# Mutations in a nanobody designed against a sulfhydryl oxidase

The target is a sulfhydryl oxidase from Protostomia, possibly a single domain of it: MFVGTIGITGCPLDKLSLGRATWSLLHTMAAYYPEKPTAQQQKEMAGFIKGLSTFYPCLPCAIDFRKNLVLNPPELGSRHELSGWLCLQHNLVNKKCHKPLFDCSRVLERWRYGWADGSCDLPGMD

The starting nanobody, numbered sequentially along its chain, is: DVQLVESGGGLVQAGGSLRVSCAASGRTFDVSIMGWFRQAPGKEREFVAAIVVELGTAYYADSVKGRFTISRDSAKNTVYLQMNSLKPEDTAVYYCAARADTLSYSRGRPGKYAYWGQGTQVTVSS

Modelled complex:
């Protein structure tokens, strides 16, 4: 069962909020992907990524993502490869938006383990 | 499951150094973080240091930062805690602990660690 609460009332996500949620899910899934995935696990991840590219409700976003998938197929052979690949895809978007590029060598700190300086260790957090 | 065995504890004078070790055996491929906790008589078990197995990054409690170093020998499945500039306040039973993957920021919370060693006594005399 997915944990998390949504209040009694709420509004539809806009483009920015959906994008942030989608990137957060994808990066987290990549950070917990097996280091030695089976052929079936690789096939399932490929199917998930293709499905996302088909049904993502921002049409220009989905078209761009599908184009990038053709030019740069997902690297499904390990956790490191998938996490790095996804980071590079995210940076294509960052570049188009004139945002700073993320250092892809730190992707597992960002999405799984927390920063080495301990800034993610919040008091009372469980 | 995972078994953890600490060694290297003992008696040392204030200002001295001591190195404790933790050898891990069993199903260690599931272990993502290994760490050290300590408990003095009448006090709660407190976080000392942790190392992320995959990244080699280390995290320290403020009270030991700059004095203690955690490291890992992946070939031996062994984690070390080098304790320098020891103080009487460092006197405690030191426990090795290990945790599997969880979606959690709380690296310093003992309740997040599934596997524990028997402990090794470190006594720092003035």

All structures and outcomes here come from computer prediction, and none has been measured.

1. The first candidate has histidine in place of the binder's Arg107 and aspartate in place of Ala114, both in CDR3. The pair is predicted to be advantageous and is carried forward. Arginine made a salt bridge to the target's Asp121 and a hydrogen bond to its Tyr113 backbone, whereas histidine lies against Asp121 and hydrogen-bonds to it. Binder position 114 makes no lasting contact. The gain may be indirect, since the binder's Tyr59 and Ser104 form new hydrogen bonds.

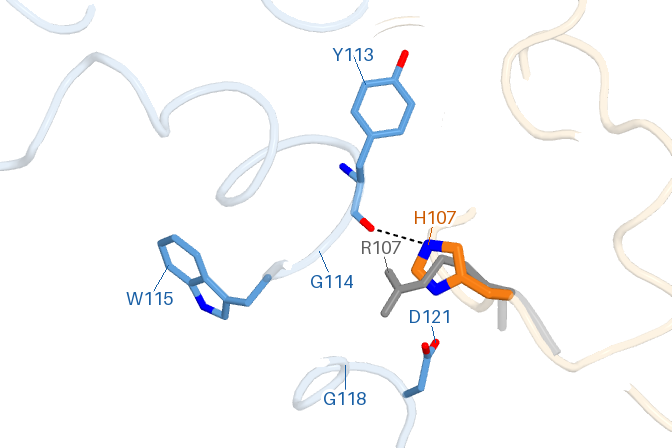
Histidine (orange) in place of the binder's Arg107 (gray), with the target's Tyr113 and Asp121 among the residues in blue. These views use one predicted model apiece and draw its polar contacts as dashes; some don't hold up in repeat predictions, and the text doesn't count them.

2. Threonine in place of Val52 in CDR2, with glutamate in place of Asp101 and leucine in place of Lys112 in CDR3, ranks lower and is set aside. Thr52 still touches the target's Tyr113, and Glu101 keeps the salt bridge to its Arg112. The cost may lie in the lost contacts of the binder's Lys112 and Ser104 with target Asp126, and in Tyr59's reduced hold.

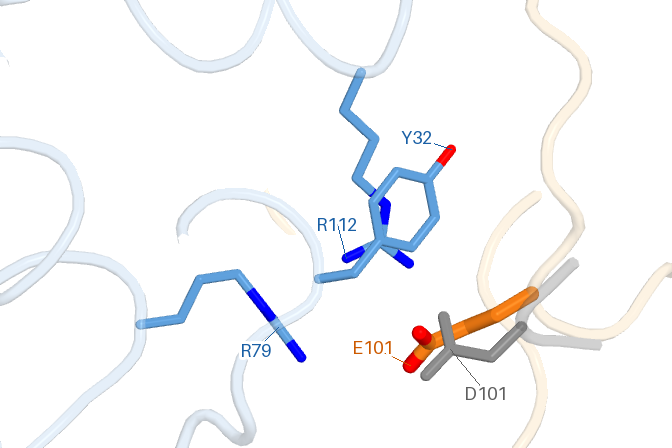
Glutamate in place of Asp101, with target Tyr32, Arg79 and Arg112.

3. With glutamate in place of Tyr59 in CDR2, and alanine in place of Thr102 and tryptophan in place of Tyr105 in CDR3, computed binding goes down sharply. Glu59 loses the hydrogen bond to the target's Trp115 backbone and brings negative charge near its Asp121, which is probably repulsive. Ala102 gives up a backbone hydrogen bond to target Tyr32, while Trp105 keeps much of tyrosine's contact. None is kept.

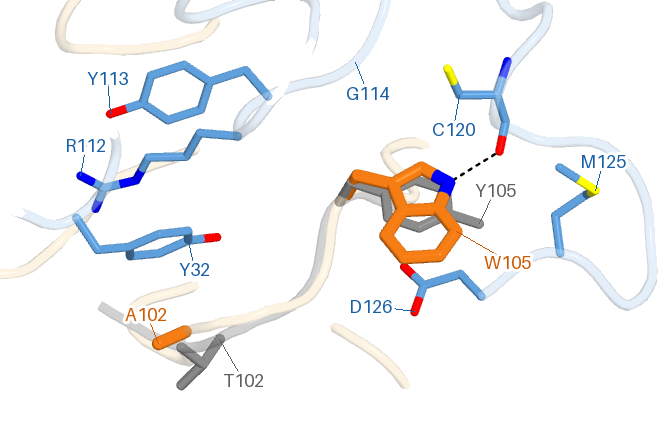
Tryptophan in place of Tyr105 and alanine in place of Thr102, with target Tyr32, Cys120, Met125 and Asp126.

4. This candidate has serine in place of Asp101, isoleucine in place of Leu103, phenylalanine in place of His107 and arginine in place of Gly108, all in CDR3. It is favored by the calculation and becomes the best design so far. Where glycine made no lasting contact, Arg108 forms a salt bridge and hydrogen bonds with the target's Asp121. Phe107 rests against Gly118 and Asp121 in the same loop. This fuller grip plausibly outweighs Ser101's trade of a salt bridge for a hydrogen bond to target Arg112. Ile103, like leucine, meets target Tyr32.

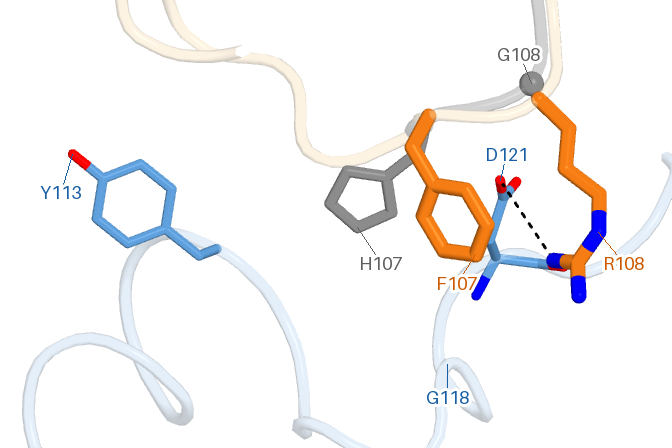
Phenylalanine in place of His107 and arginine in place of Gly108, with target Tyr113, Gly118 and Asp121.

5. Alanine in place of the binder's Ser32 in CDR1, with serine in place of Thr102, is predicted to weaken binding, so neither is retained. Both residues at position 32 only graze the target, and Ser102 preserves the backbone hydrogen bond to target Tyr32. These contacts do not explain the decline, although elsewhere the binder's Lys112 loses some contact with target Asp126.

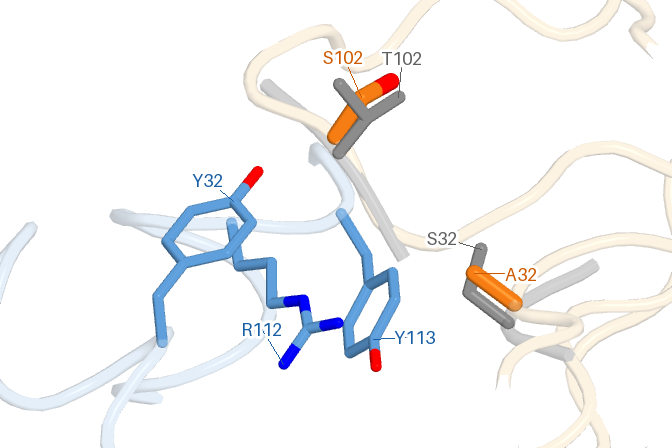
Serine in place of Thr102 and alanine in place of Ser32, with target Tyr32, Arg112 and Tyr113.

6. Histidine in place of Ser106 and tyrosine in place of Arg109, both in CDR3, are together disfavored and are dropped. His106 still hydrogen-bonds to the target's Asp121 but no longer reaches Asp126. Tyr109 leans on Asp121, without arginine's hydrogen bonds to the backbone of target Met125 and Asp126. A looser hold on the end of the target chain may be responsible.

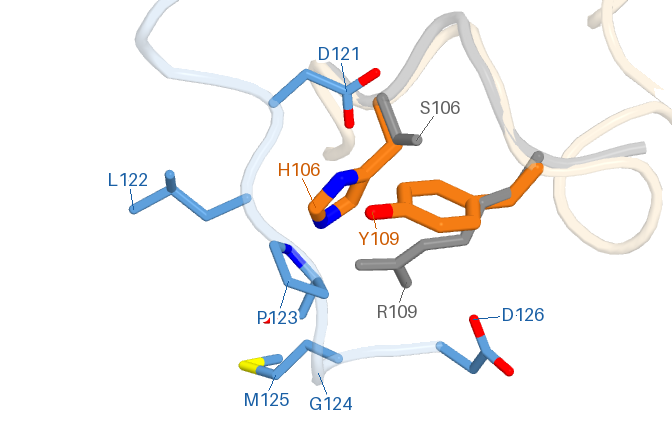
Histidine in place of Ser106 and tyrosine in place of Arg109, with target Asp121 through Asp126.

7. The next candidate has leucine in place of Thr57 in CDR2, phenylalanine in place of Tyr59, asparagine in place of Ser101 and threonine in place of Ile103. It ranks far lower and is discarded. The prediction cannot place it reliably, so its contacts are unknown. Phe59 lacks the hydroxyl that bonded to the target's Trp115 backbone, and Thr103 offers target Tyr32 less nonpolar surface, but no single cause can be assigned.

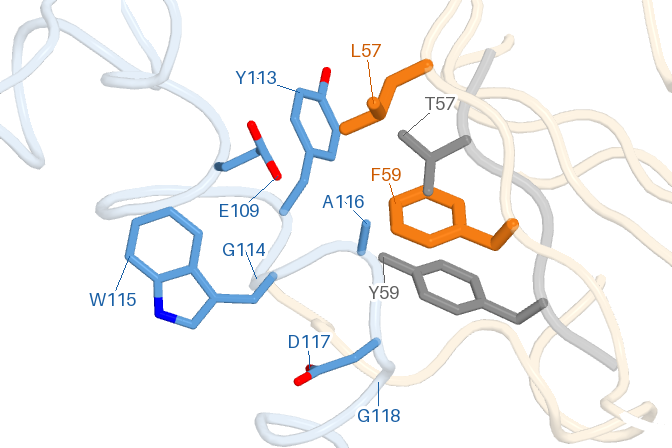
Phenylalanine in place of Tyr59 and leucine in place of Thr57, with target Trp115, Ala116 and Gly118.

8. Alanine in place of Ser32, phenylalanine in place of Tyr105, glycine in place of Arg108 and lysine in place of Arg109 are jointly predicted to be very damaging, and are not kept. No dependable binding arrangement emerges. Glycine cannot supply the salt bridge to the target's Asp121, and lysine may not reproduce arginine's hydrogen bonds to the backbone of target Met125 and Asp126.

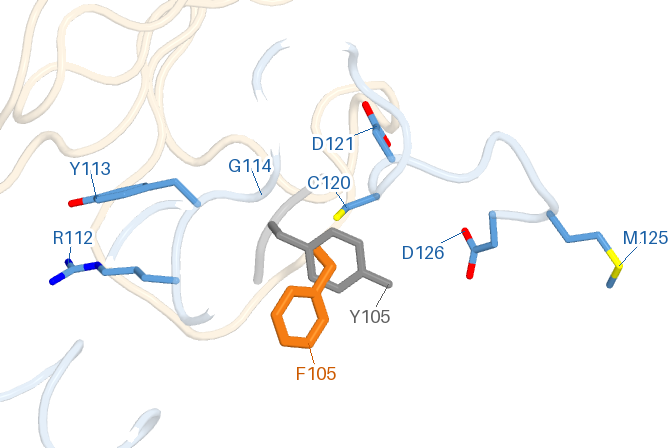
Phenylalanine in place of Tyr105, with target Arg112, Tyr113, Cys120 and Asp126.

9. With alanine in place of Ser32, and glutamine in place of Arg99 and glycine in place of Ser104 in CDR3, computed binding goes up, giving a new best design so far. Ala32 is marginal to the interface, position 99 has no persistent contact, and Gly104 loses serine's hydrogen bond to the target's Asp126. However, the binder's Tyr105 leaves target Cys120 and hydrogen-bonds to target Arg112, while Tyr59 shifts toward target Asp117. Glycine's flexibility may let CDR3 settle differently, though its contribution is not isolated.

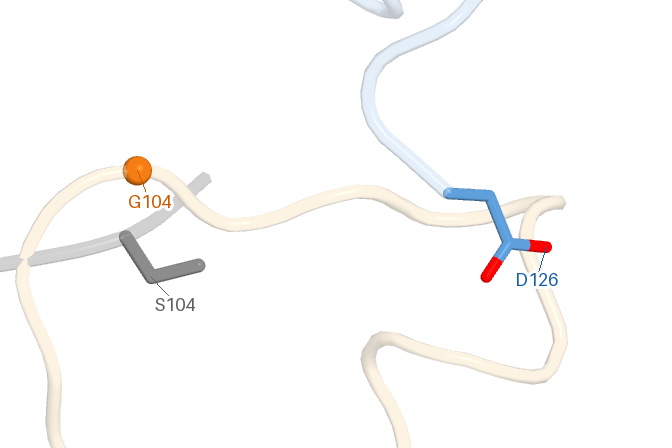
Glycine in place of Ser104, with target Asp126.

10. Aspartate in place of Glu54 in CDR2, with phenylalanine in place of Tyr105, is strongly disfavored and is set aside. Its position on the target is uncertain. Glu54 made a salt bridge to the target's Arg79 and a hydrogen bond to its Tyr113, which the shorter aspartate may fail to reach. Phe105 has no hydroxyl to offer target Arg112. Chemically conservative mutations can thus remove specific interactions.

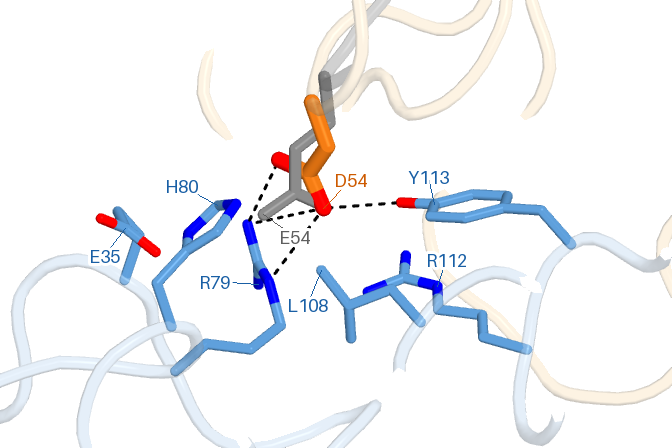
Aspartate in place of Glu54, with target Arg79, His80 and Tyr113.

11. Serine in place of Ala32 and arginine in place of Phe107 restore two starting residues. The candidate ranks much lower and is not adopted. Ser32 only brushes the target. Arg107 regains its bonds to the target's Asp121 and Tyr113, but the ring's contact with Gly118 disappears, as do the binder's Tyr59 contacts with Asp117 and Gly118 and its Tyr105 hydrogen bond. An added salt bridge apparently does not repay these losses.

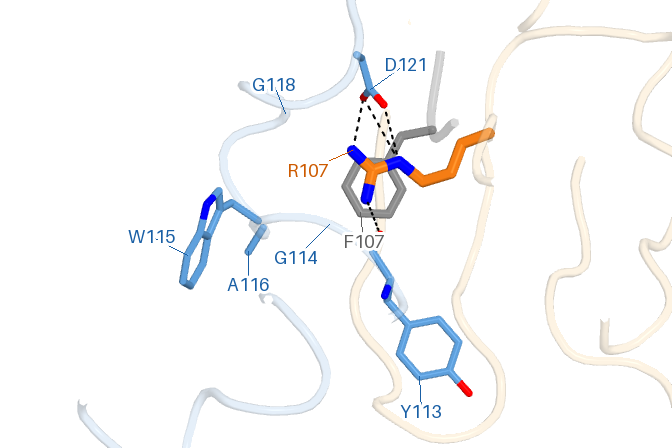
Arginine in place of Phe107, with target Tyr113, Gly118 and Asp121.

12. Arginine in place of Glu54, valine in place of Ala58 in CDR2, arginine in place of Ser101 and tryptophan in place of Phe107 are predicted to weaken binding greatly, and all are dropped. No trustworthy complex is obtained. The new arginines replace partners of the target's Arg79 and Arg112, so repulsion is a reasonable inference. The effects of the bulkier Val58 and Trp107 cannot be separated from it.

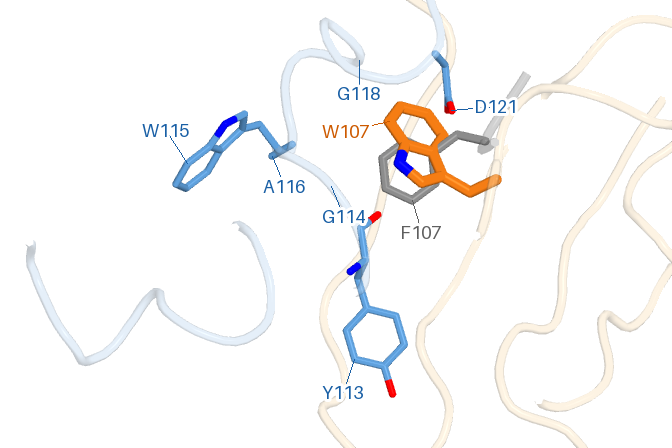
Tryptophan in place of Phe107, with target Tyr113, Gly118 and Asp121.

13. Tyrosine in place of Arg109, with lysine in place of Pro110 in CDR3, is predicted to be tolerated, but brings no clear gain and is not carried forward. Arginine hydrogen-bonded to the target's Leu122 backbone and touched Met125 and Asp126. Tyrosine instead lies along target Asp121, Leu122 and Pro123, perhaps an even exchange. Position 110 makes no steady contact. This hints that His106 was the costlier mutation in candidate 6, although the surrounding sequence differs.

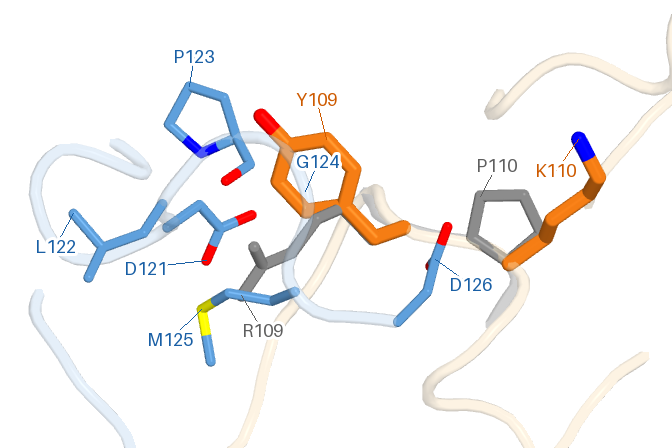
Tyrosine in place of Arg109 and lysine in place of Pro110, with target Asp121 through Asp126.

14. With serine in place of Asp30 in CDR1, serine in place of Ile103, lysine in place of Phe107 and glycine in place of Arg108, computed binding falls steeply. The candidate has no well-defined placement and is discarded. Asp30 had no lasting contact, but the other mutations remove side chains that met the target's Tyr32, Gly118 and Asp121, a likelier source of the decline.

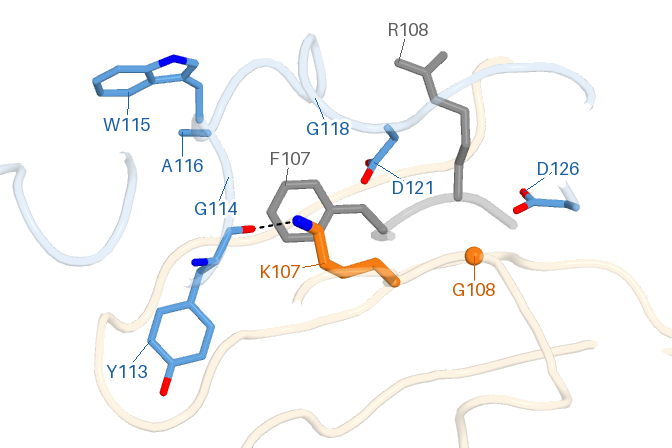
Lysine in place of Phe107 and glycine in place of Arg108, with target Gly118, Asp121 and Asp126.

15. Aspartate in place of both Ser101 and Ser106 is predicted to be highly damaging, and the serines stay. Asp101 recovers the salt bridge to the target's Arg112, although the binder's Tyr105 loses its hydrogen bond there. Asp106 puts a negative charge beside target Asp121, to which serine had hydrogen-bonded. That repulsion is the more likely culprit, since earlier leading designs accommodated Asp101.

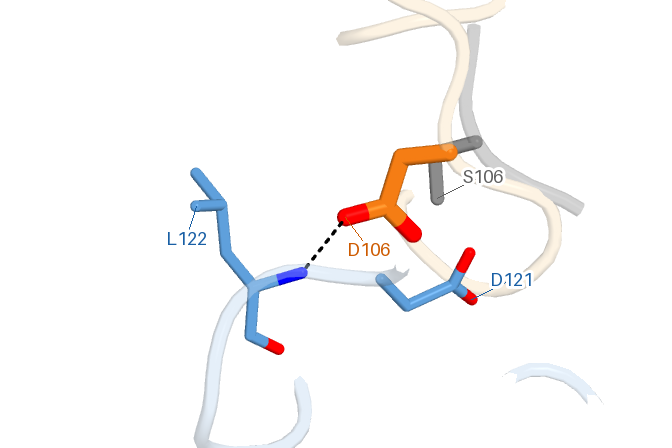
Aspartate in place of Ser106, with target Asp121 and Leu122.

16. This candidate has lysine in place of Tyr59, glycine in place of Ser101, proline in place of Thr102 and arginine in place of Phe107. The calculation heavily disfavors it, and it is dropped. Its contacts cannot be read with confidence. Both aromatic rings that lay against the target's Gly118 are gone, and proline may distort the backbone that bonded to target Tyr32.

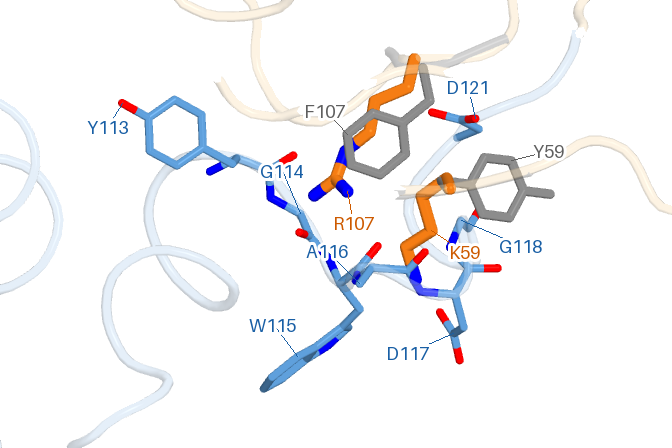
Arginine in place of Phe107 and lysine in place of Tyr59, laid onto the earlier design's pose, with target Asp117, Gly118 and Asp121.

17. Leucine in place of Val52, isoleucine in place of Tyr59, leucine in place of Tyr105 and glutamine in place of Arg109 together rank far lower and are not kept. Leu52 still meets the target's Tyr113, but Ile59 loses touch with its Asp117 and Gly118. Leu105 contacts target Arg112 without a hydrogen bond, and Gln109 bonds to the target's Asp121 backbone, leaving Leu122, Met125 and Asp126. These losses probably add up.

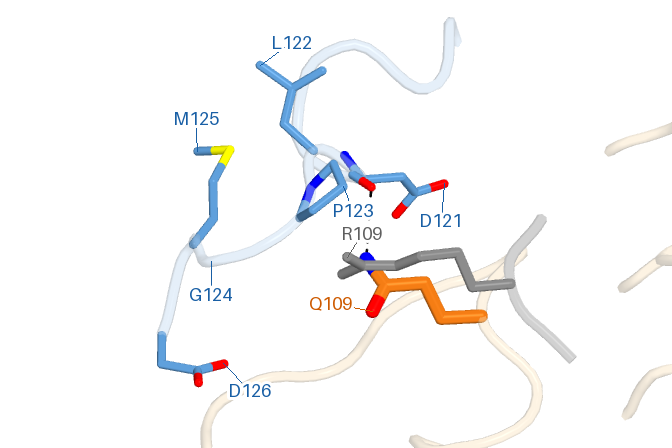
Glutamine in place of Arg109, with target Asp121 through Asp126.

The best design overall is candidate 9, which includes the gains of candidates 1 and 4. It ranks far above the start, and its interface is predicted with confidence: DVQLVESGGGLVQAGGSLRVSCAASGRTFDVAIMGWFRQAPGKEREFVAAIVVELGTAYYADSVKGRFTISRDSAKNTVYLQMNSLKPEDTAVYYCAAQASTIGYSFRRPGKYDYWGQGTQVTVSS

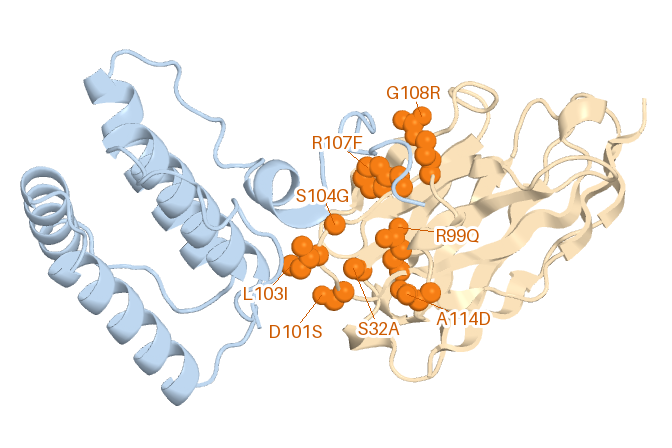
The final complex, with the target pale blue, the binder pale orange and side chains that differ from the start as orange spheres.

Mutations were always made in groups, so preferences at single positions remain inferences. Against the target's helices, the predictions favor the binder's Glu54 paired with Arg79, and nonpolar Val52 and Leu55 against Tyr113. They also favor the binder's Ser101 and Tyr105 hydrogen-bonding to target Arg112, with Thr102 and a nonpolar side chain at 103 meeting target Tyr32.

Along the target's acidic terminal loop, the predictions favor the binder's Tyr59 and Phe107 against Gly118, and a small, neutral Ser106 and positive Arg108 at Asp121. Glycine at binder position 104 accompanies the best arrangement, and position 109 can take arginine or tyrosine. The calculations argue against negative charge near target Asp121, positive charge facing target Arg79 or Arg112, and combinations that replace the binder's Glu54, Tyr59, Tyr105, Phe107 or Arg108.